The target is a permease from Edwardsiella, or possibly one domain of it: MMTREERAMSRYDQGKQVFDYYTQQSKHHLSDEIGDVAPEIQRYIVEFVFGEIYARPGLSPGEKTLTAISALATLGSCEAELTANINNALNVAVAPKKILDTLIHLIPYAGLPRTLNAIRVAQRVFADRDITLPRPPASTRSHGAPDGE

The starting binder is an antibody Fv: VH: DVQLQESGPSLVKPSQTLSLTCSVTGDSDSSGEISWIRKFPGNRLEYMGYVFSKRNKVYNPSLKSRISITRDTSKNQYYLDLNSVTTEDTATYYCANILRGYWGQGTLVTVSA VL: DIVLTQSPATLSVTPGNSVSLSCRASQSVVYFLHWYQQKSHESPRLLIKYAYTLASGIPSRFSGSGSGTDFTLSINSVETEDFGMYFCQQMLVKPYTFGGGTKLEIK

Predicted starting complex, target first:
């Protein structure tokens, strides 16, 4: 009889570890809600998305999250998943400024309205985490306006 | 260009709280994680935990009842408190941004009566 | 907890020769394994992240390979500055854990 350590982990168990690495028990993933209605969808997300696609070598975890964010922001109407993936990026140590710069880079391809919507999602996620980004420096003429800041 | 520096007492008595400060200089963008790691005599390393924000903290379960990691963003400082220490907590304590590769010099804390 | 077993515990090598250091995990960590160097009285220095990726400023004679449970750090043409302790670390499953280390010393 083999010990627990000698058995291969199931696809679900392996996927769950990768899933937990990215989500870090974040409430922005709807696993409980989806699991109640469509448990097979939760299994597909854990086993396939995280256990196979996210487990591939070649891209760092940060690069994978920025790729997902870029795709979701460009599609539009994916705010729940965009929220989840911005949180995943933060969880794997992608800097908030890098997330913002990634979204700005999408402007020539996705257009201003979709990009602005995505930036508003990022702002909400940052606010929820008490993240404050430094403001860009004012121009030279704007530096002569000490009113307030 | 980023520097991390641990500070705090080098000697703590059993049952007291060990309190250390990590100061970050040279890079004002401190949005990355700061972790605390300790090295015991005999070269064993233990990951203690990290803080990213008030809501995003991770503690090693073996320390969970005794450990608190906090930050002061205005001072760019991170704090480790370890309660109810014993001689088994004698170690060199580091603060680090692990994935960016920045580590402090470490501070030896001895727990003895 | 995921146990990381490093072998050998000590490795003696003549400078100029190549070596490989092993790290085995008690369960799969996929590619979420990092390698560190620590010399006497110094802080750990990140060498390899995510099994394969060379950290900034690390010489190309260092490389990493492996996935799942078996990982290798390779040093091609060891230099005198490379002697010291080497640790692997997994960062997939909490609590994150370190291996016991391999001491690389002059033969």
């Amino acid at each position: 009889m083999m010990t627990r350590e000698e058995r291969a982990m199931s696809r679900y168990d392996q996927g769950k570890q990768v899933f937990d690495y990215y989500t870090q028990q974040s409430k922005h993933h709807l696993s409980d809600e989806i699991g109640d209605v469509a448990p097979e969808i939760q299994r597909y997300i854990v086993e396939f998305v995280f256990g196979e696609i996210y487990a591939r070598p070649g891209l760092s975890p940060g690069e994978k999250t920025l790729t997902a964010i870029s795709a979701l922001a460009t599609l539009g109407s994916c705010e729940a998943e965009l929220t989840a993936n911005i949180n995943n990026a933060l969880n794997v140590a992608v800097a908030p400024k890098k997330i913002l710069d990634t979204l700005i880079h999408l402007i020539p391809y996705a257009g201003l309205p979709r990009t602005l919507n995505a930036i508003r999602v990022a702002q909400r996620v940052f606010a929820d985490r008490d993240i404050t980004l430094p403001r860009p420096p004012a121009s030279t003429r704007s530096h002569g306006a000490p009113d307030g800041e | 260009d980023v520097q991390l520096q641990e500070s705090g007492p080098s000697l703590v008595k059993p049952s007291q709280t060990l309190s250390l400060t990590c100061s970050v200089t040279g890079d004002s963008d401190s949005s990355g994680e700061i972790s605390w790691i300790r090295k015991f005599p005999g070269n064993r390393l233990e990951y203690m935990g990290y803080v990213f924000s008030k809501r995003n903290k991770v503690y090693n379960p073996s320390l969970k009842s005794r450990i608190s990691i906090t930050r002061d963003t205005s001072k760019n400082q991170y704090y480790l408190d370890l309660n109810s220490v014993t001689t088994e907590d004698t170690a060199t304590y580091y603060c680090a941004n692990i994935l960016r590769g920045y580590w402090g010099q470490g501070t030896l804390v001895t727990v003895s009566a | 907890d995921i146990v990381l077993t490093q072998s050998p515990a000590t490795l003696s090598v003549t400078p100029g020769n190549s070596v490989s250091l092993s790290c085995r995990a008690s369960q799969s960590v996929v590619y979420f394994l990092h390698w560190y160097q620590q010399k006497s009285h110094e802080s750990p220095r990140l060498l390899i992240k995510y099994a394969y990726t060379l950290a900034s400023g690390i010489p190309s004679r260092f490389s990493g390979s492996g996935s799942g449970t078996d990982f290798t750090l390779s040093i091609n043409s060891v230099e005198t500055e490379d002697f010291g302790m080497y640790f692997c670390q997994q960062m997939l499953v909490k609590p994150y854990t370190f291996g016991g280390g391999t001491k690389l010393e002059i033969k």

Heavy- and light-chain residues carry the prefixes H: and L:, target residues carry none, and numbering is sequential along each chain. The light chain meets the helical residues Gln17, Val18 and Tyr21 and the stretch from Tyr54 to Lys64. The heavy chain meets Gln24, Ile131 and a largely nonpolar patch from Leu90 to Pro96. Every structure and binding outcome here comes from computation rather than experiment. Each mutant is compared with the parent sequence, meaning the best design so far.

Suppose the budget covers only mutants predicted to bind better. Does H:S53I/L:L92W qualify?

Result: It doesn't; predicted binding falls sharply. In the parent sequence, L:Leu92 rests against Gln17, Val18 and Tyr21, while H:Ser53 grazes Arg129. The mutant cannot be placed reliably on the target, perhaps because tryptophan is too bulky for the leucine's place against the helix.

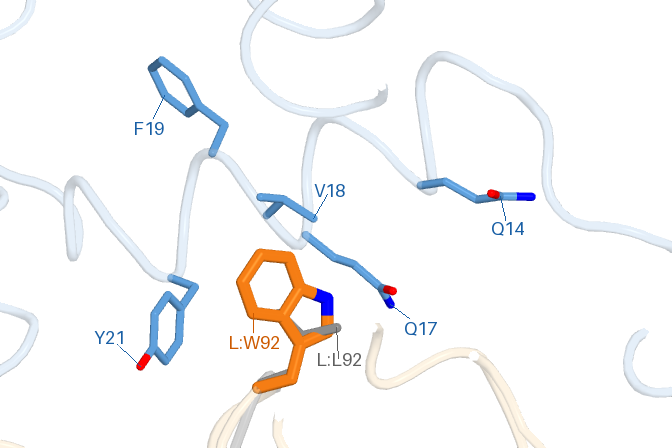
L:L92W overlaid on the parent pose near Gln17, Val18 and Tyr21, with the old side chain gray, the new one orange and target residues blue. Here and below, any dashes link polar atoms that lie close in one sampled model; the text follows the consensus of the predictions, so the two can differ.

Weaker or stronger: the modelled binding with H:F52I/L:S28T?

Result: Neither, so the parent sequence stays. H:Phe52 lies against Leu90 and Ile131, whereas isoleucine only brushes Arg129. L:Thr28 adds a faint touch on Met9 to serine's on Gln17. The aromatic packing at H:52 appears dispensable.

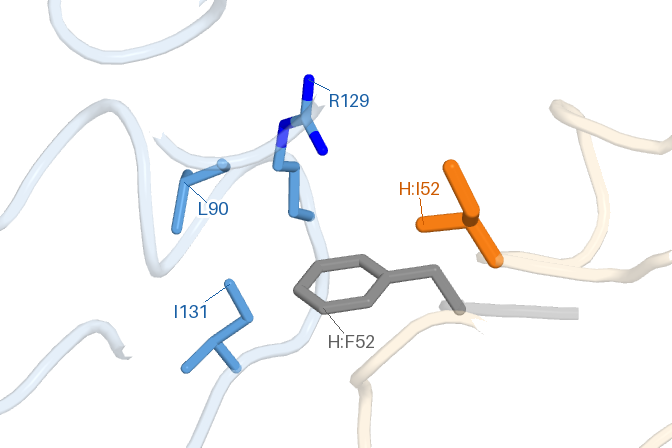
H:F52I beside Leu90, Arg129 and Ile131.

Does H:F52L/H:S53D reduce affinity for the target?

Result: No, predicted affinity increases, and this becomes the parent sequence. H:Asp53 forms a salt bridge with Arg129, which serine scarcely reached. H:Leu52 sits against Gln24 instead of Leu90 and Ile131, and H:Arg100 gains a hydrogen bond to the Ala93 backbone. Charge pairing is a plausible contributor, though neither substitution is tested alone.

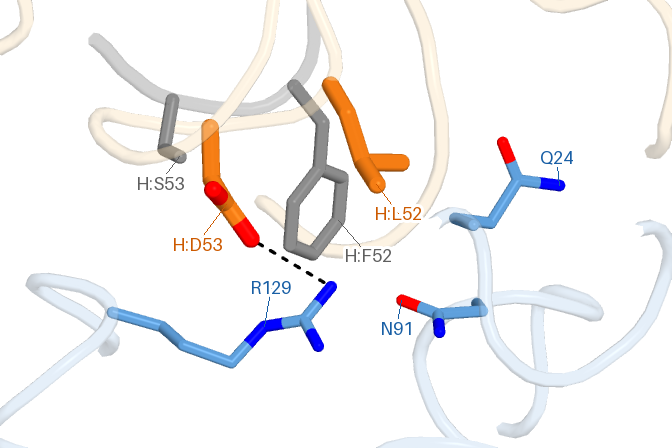
H:F52L/H:S53D near Gln24, Asn91 and Arg129, with the old binder overlaid on the new pose.

Is L:Y50H/L:V93L predicted to improve on the parent sequence?

Result: No, it is a large step backward. Histidine keeps L:Tyr50's contact with Pro61 but loses its hydrogen bond to Tyr21, possibly for lack of reach. L:Val93 fits against Gln17, while leucine hardly meets it. Either loss could matter.

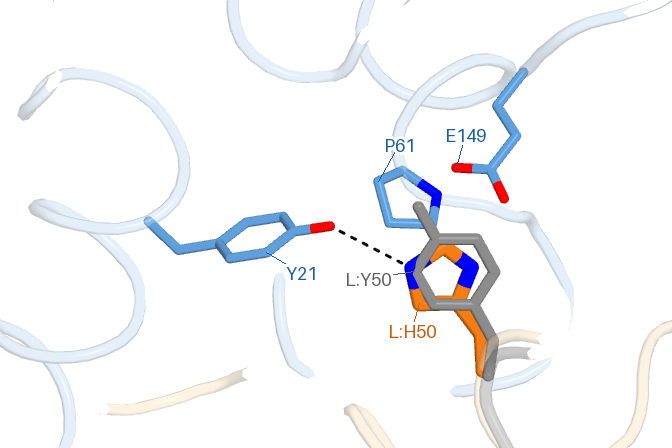
L:Y50H with Tyr21 and Pro61.

Is H:N56Y/L:Q27R affinity-enhancing, affinity-reducing or neutral?

Result: Affinity-reducing, by prediction. H:Tyr56 settles against Gln24 and Gln25, which asparagine only skimmed, and H:Arg55 gains a salt bridge with Asp128. L:Arg27 retains glutamine's marginal contact with Gln17 but not with Met9. These mostly added contacts do not explain the decline.

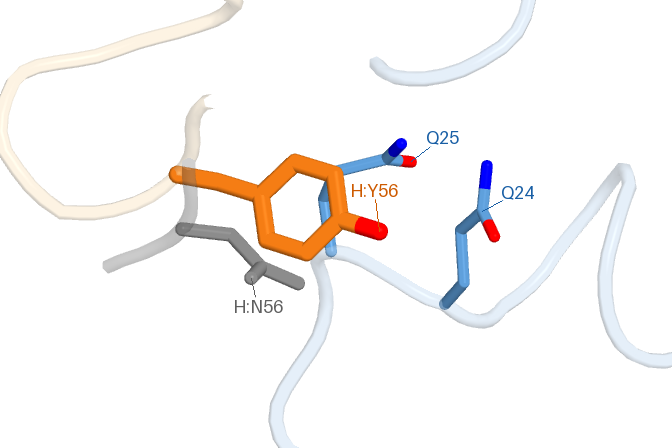
H:N56Y beside Gln24 and Gln25.

On a budget reserved for improvements, does H:D29N/H:L52K qualify?

Result: It doesn't; computed binding goes down. H:Asp29's packing against Ala95 gives way to glancing contacts with Pro96 and Thr132 through Pro134. H:Lys52 loosens leucine's contact with Gln24 and brushes Asn91 and Arg129. A positive charge may be unwelcome so near that arginine.

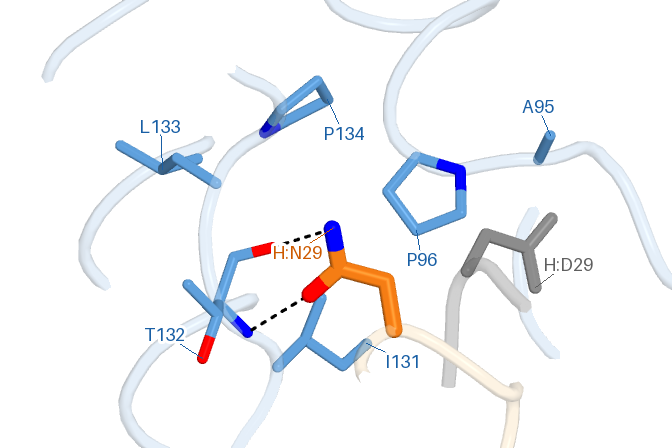
H:D29N near Ala95, Pro96 and Ile131 through Pro134.

Weaker or stronger: the binder with L:Y52T?

Result: Neither, as modelled, and the substitution is left behind. L:Tyr52 covers Pro57 and hydrogen-bonds to the Gly58 backbone, whereas threonine makes no lasting contact. Since this is the only substitution, those interactions seem to contribute little overall.

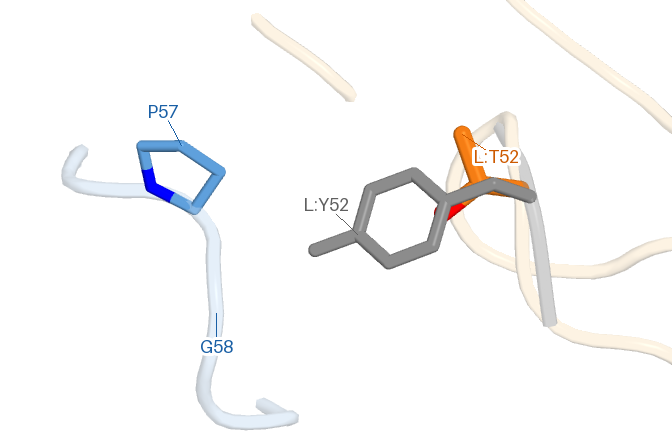
L:Y52T beside Pro57 and Gly58.

Does H:N56S/L:L92W reduce affinity?

Result: Yes, predicted affinity drops steeply. In the parent sequence, L:Leu92 nestles against Gln17 and Val18, and H:Asn56 lightly touches Gln24 and Gln25. The mutant has no dependable bound arrangement. Both mutants containing L:Trp92 behave this way, which suggests crowding at the helix, although each carries another substitution.

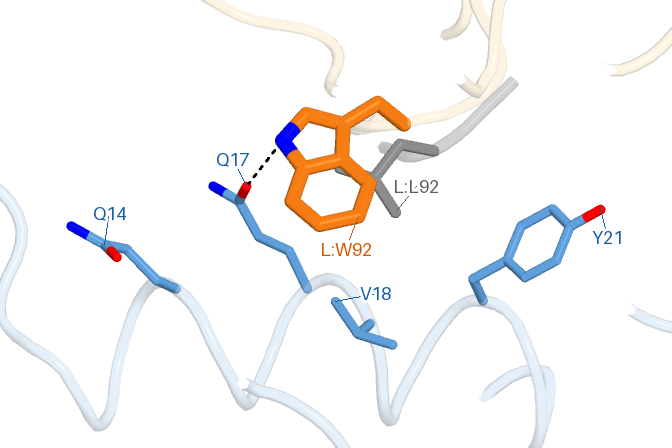
L:L92W with Gln14, Gln17, Val18 and Tyr21.

Is H:S31H/L:Y50I expected to be an improvement?

Result: No, it is a predicted step backward. H:His31 loses serine's slight contact with Pro96. L:Ile50 still meets Pro61, but its hydrocarbon side chain cannot hydrogen-bond to Tyr21. Both replacements of L:Tyr50 lose that bond, hinting that the hydroxyl is useful in this parent sequence.

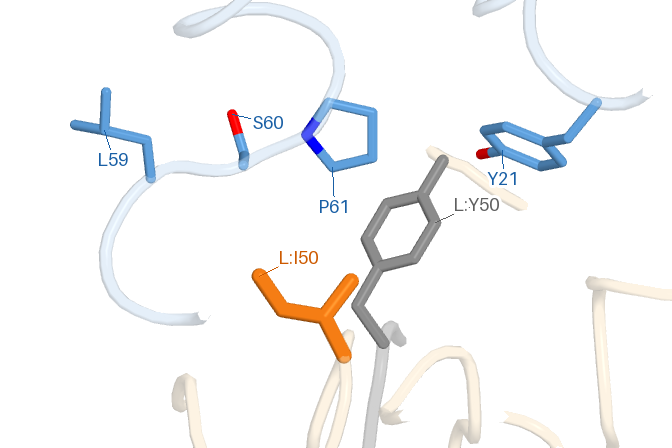
L:Y50I near Tyr21, Ser60 and Pro61.

How would you classify L:F32H: affinity-enhancing, affinity-reducing or neutral?

Result: Affinity-enhancing in the model, and it is carried forward. Histidine lies against Tyr21 as phenylalanine did. Elsewhere, H:Leu99 loses its packing against Val92, and L:Tyr31 its hydrogen bond to the Tyr54 backbone. The gain belongs to this substitution, but the contacts do not explain why a smaller, more polar ring helps.

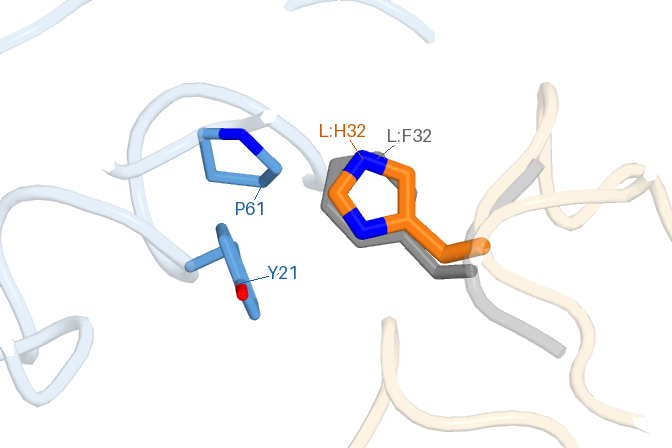
L:F32H beside Tyr21 and Pro61.

If only better binders earn a place in the budget, does H:S31Y/H:N56L qualify?

Result: It qualifies; predicted binding goes up, and both substitutions join the parent sequence. Where serine had no stable contact, H:Tyr31 spreads over Leu90, Ala93, Val94, Ala95 and Pro96 and hydrogen-bonds to the Leu90 backbone. A broad ring with a polar tip plausibly suits this nonpolar patch with accessible backbone. H:Leu56 firms up asparagine's faint contacts with Gln24 and Asn91. H:Leu52 also gains packing against Ala93, and H:Arg55 against Arg129, while H:Tyr50 loses its hydrogen bond to Gln24.

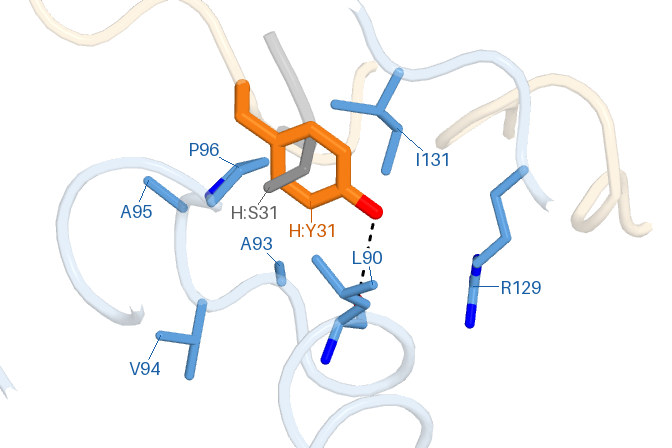
H:S31Y with Leu90 and Ala93 through Pro96.

Weaker or stronger: the binder with H:Y31H/H:L52G?

Result: Weaker, by prediction. H:His31 rests against Pro96 and Ile131, giving up tyrosine's backbone hydrogen bond and most of the patch. Glycine removes H:Leu52's contacts with Asn91 and Ala93, and L:Tyr52 loses its bond to Gly58. New packing of H:Glu33 against Ala93 and H:Asp53 against Arg129 apparently cannot compensate.

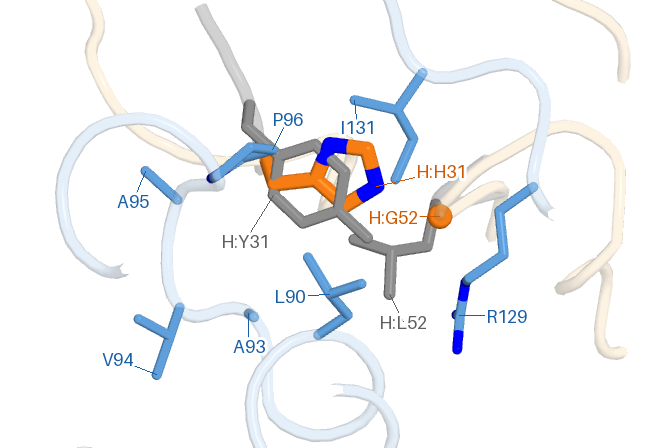
H:Y31H/H:L52G near Leu90, Ala93, Pro96 and Ile131.

Does H:E33L/H:I34W reduce affinity?

Result: No, computed affinity increases, and both are kept. H:Leu33 meets Ala93, where glutamate made no persistent contact, and a nonpolar side chain should suit alanine's methyl group. Neither residue at H:34 steadily contacts the target, so any effect there is probably indirect. L:Gln27 gains a hydrogen bond to Gln17, and L:Tyr31 gains packing against Pro61. The improvement comes despite lost salt bridges from H:Lys54 to Asp130 and from H:Arg55 to Asp128.

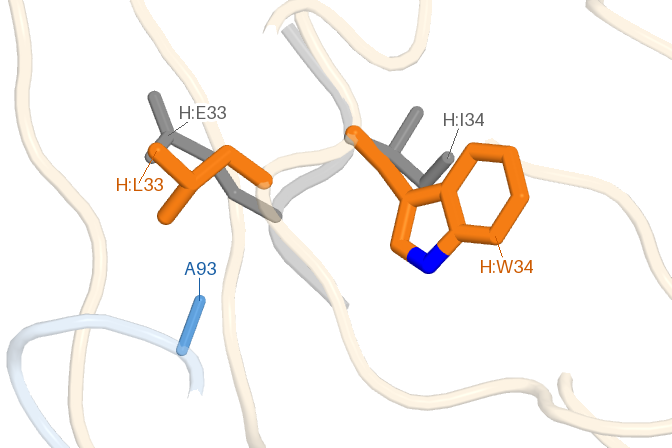
H:E33L/H:I34W with Ala93.

Is H:L56N/L:M91D predicted to improve on the parent sequence?

Result: No, it is roughly equal and is not adopted. H:Asn56 trades leucine's packing against Gln24 and Asn91 for a hydrogen bond to Asn91, possibly an even exchange. L:Asp91 only grazes Tyr21, as methionine did, and L:Tyr31 loses its packing against Pro61.

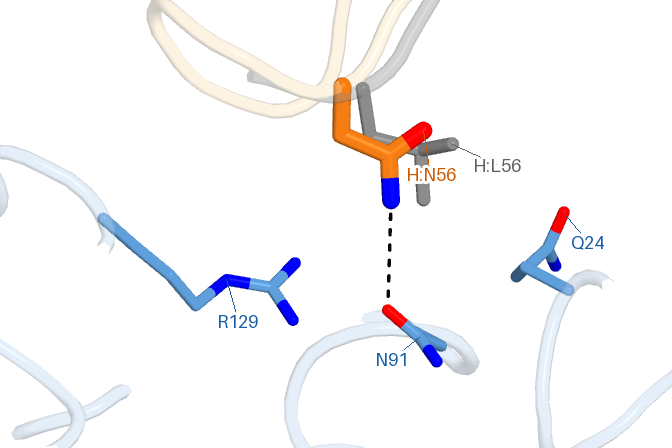
H:L56N near Gln24, Asn91 and Arg129.

Is H:R55Q best classed as affinity-enhancing, affinity-reducing or neutral?

Result: Neutral, as computed, so arginine stays. Glutamine keeps the packing against Arg129 and replaces the salt bridge to Asp130 with a hydrogen bond to the Asp128 backbone. Positive charge therefore seems optional here.

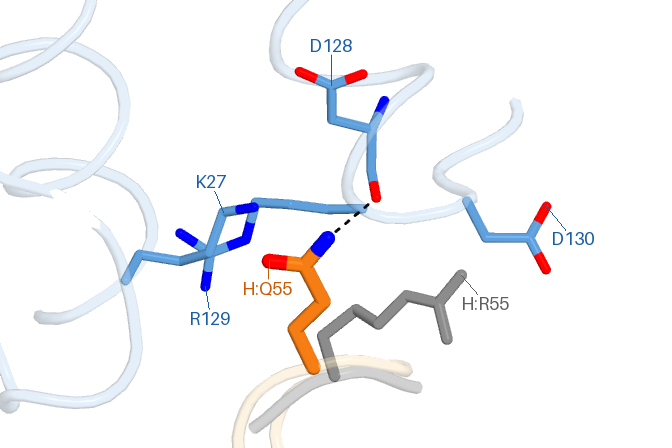
H:R55Q beside Asp128, Arg129 and Asp130.

The best design overall carries H:S31Y/H:E33L/H:I34W/H:F52L/H:S53D/H:N56L/L:F32H. Its interface is confidently modelled, and it is predicted to bind far better than the starting design.

Its sequence is: VH: DVQLQESGPSLVKPSQTLSLTCSVTGDSDSYGLWSWIRKFPGNRLEYMGYVLDKRLKVYNPSLKSRISITRDTSKNQYYLDLNSVTTEDTATYYCANILRGYWGQGTLVTVSA VL: DIVLTQSPATLSVTPGNSVSLSCRASQSVVYHLHWYQQKSHESPRLLIKYAYTLASGIPSRFSGSGSGTDFTLSINSVETEDFGMYFCQQMLVKPYTFGGGTKLEIK

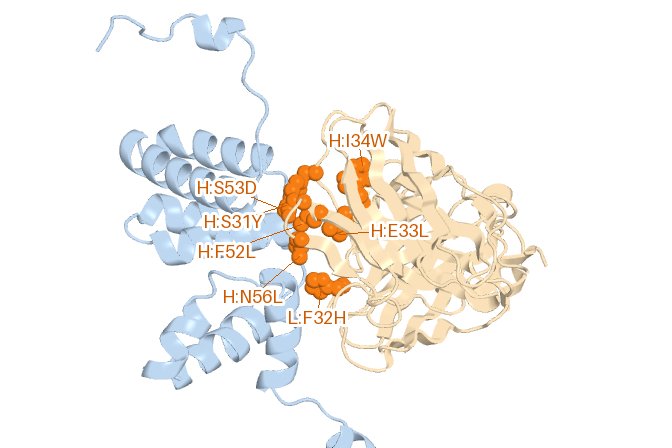
The final complex, with the target pale blue, the binder pale orange and side chains that differ from the start shown as orange spheres.

On the heavy chain, the predictions favor covering the Leu90 to Pro96 patch with tyrosine at H:31 and leucines at H:33 and H:52, while aspartate at H:53 pairs with Arg129. These substitutions arrived in pairs, as did tryptophan at H:34, so their individual shares are uncertain. H:55 accepts arginine or glutamine, and H:56 appears to accept leucine or asparagine.

On the light chain, they favor histidine over phenylalanine at L:32 against Tyr21, the modestly sized aliphatic side chains L:Leu92 and L:Val93 along the same helix, and tyrosine at L:50 beside Pro61. L:Tyr31, never substituted, covers Ala55 to Pro57 and hydrogen-bonds to Lys64 and the Leu59 backbone.

The clearest thing to avoid is tryptophan at L:92. Replacing L:Tyr50, placing histidine at H:31, or placing lysine or glycine at H:52 also accompanies weaker predicted binding, though always alongside another substitution. An added salt bridge is no guarantee of improvement: the predictions seem to favor side chains whose size and polarity match the surface they face.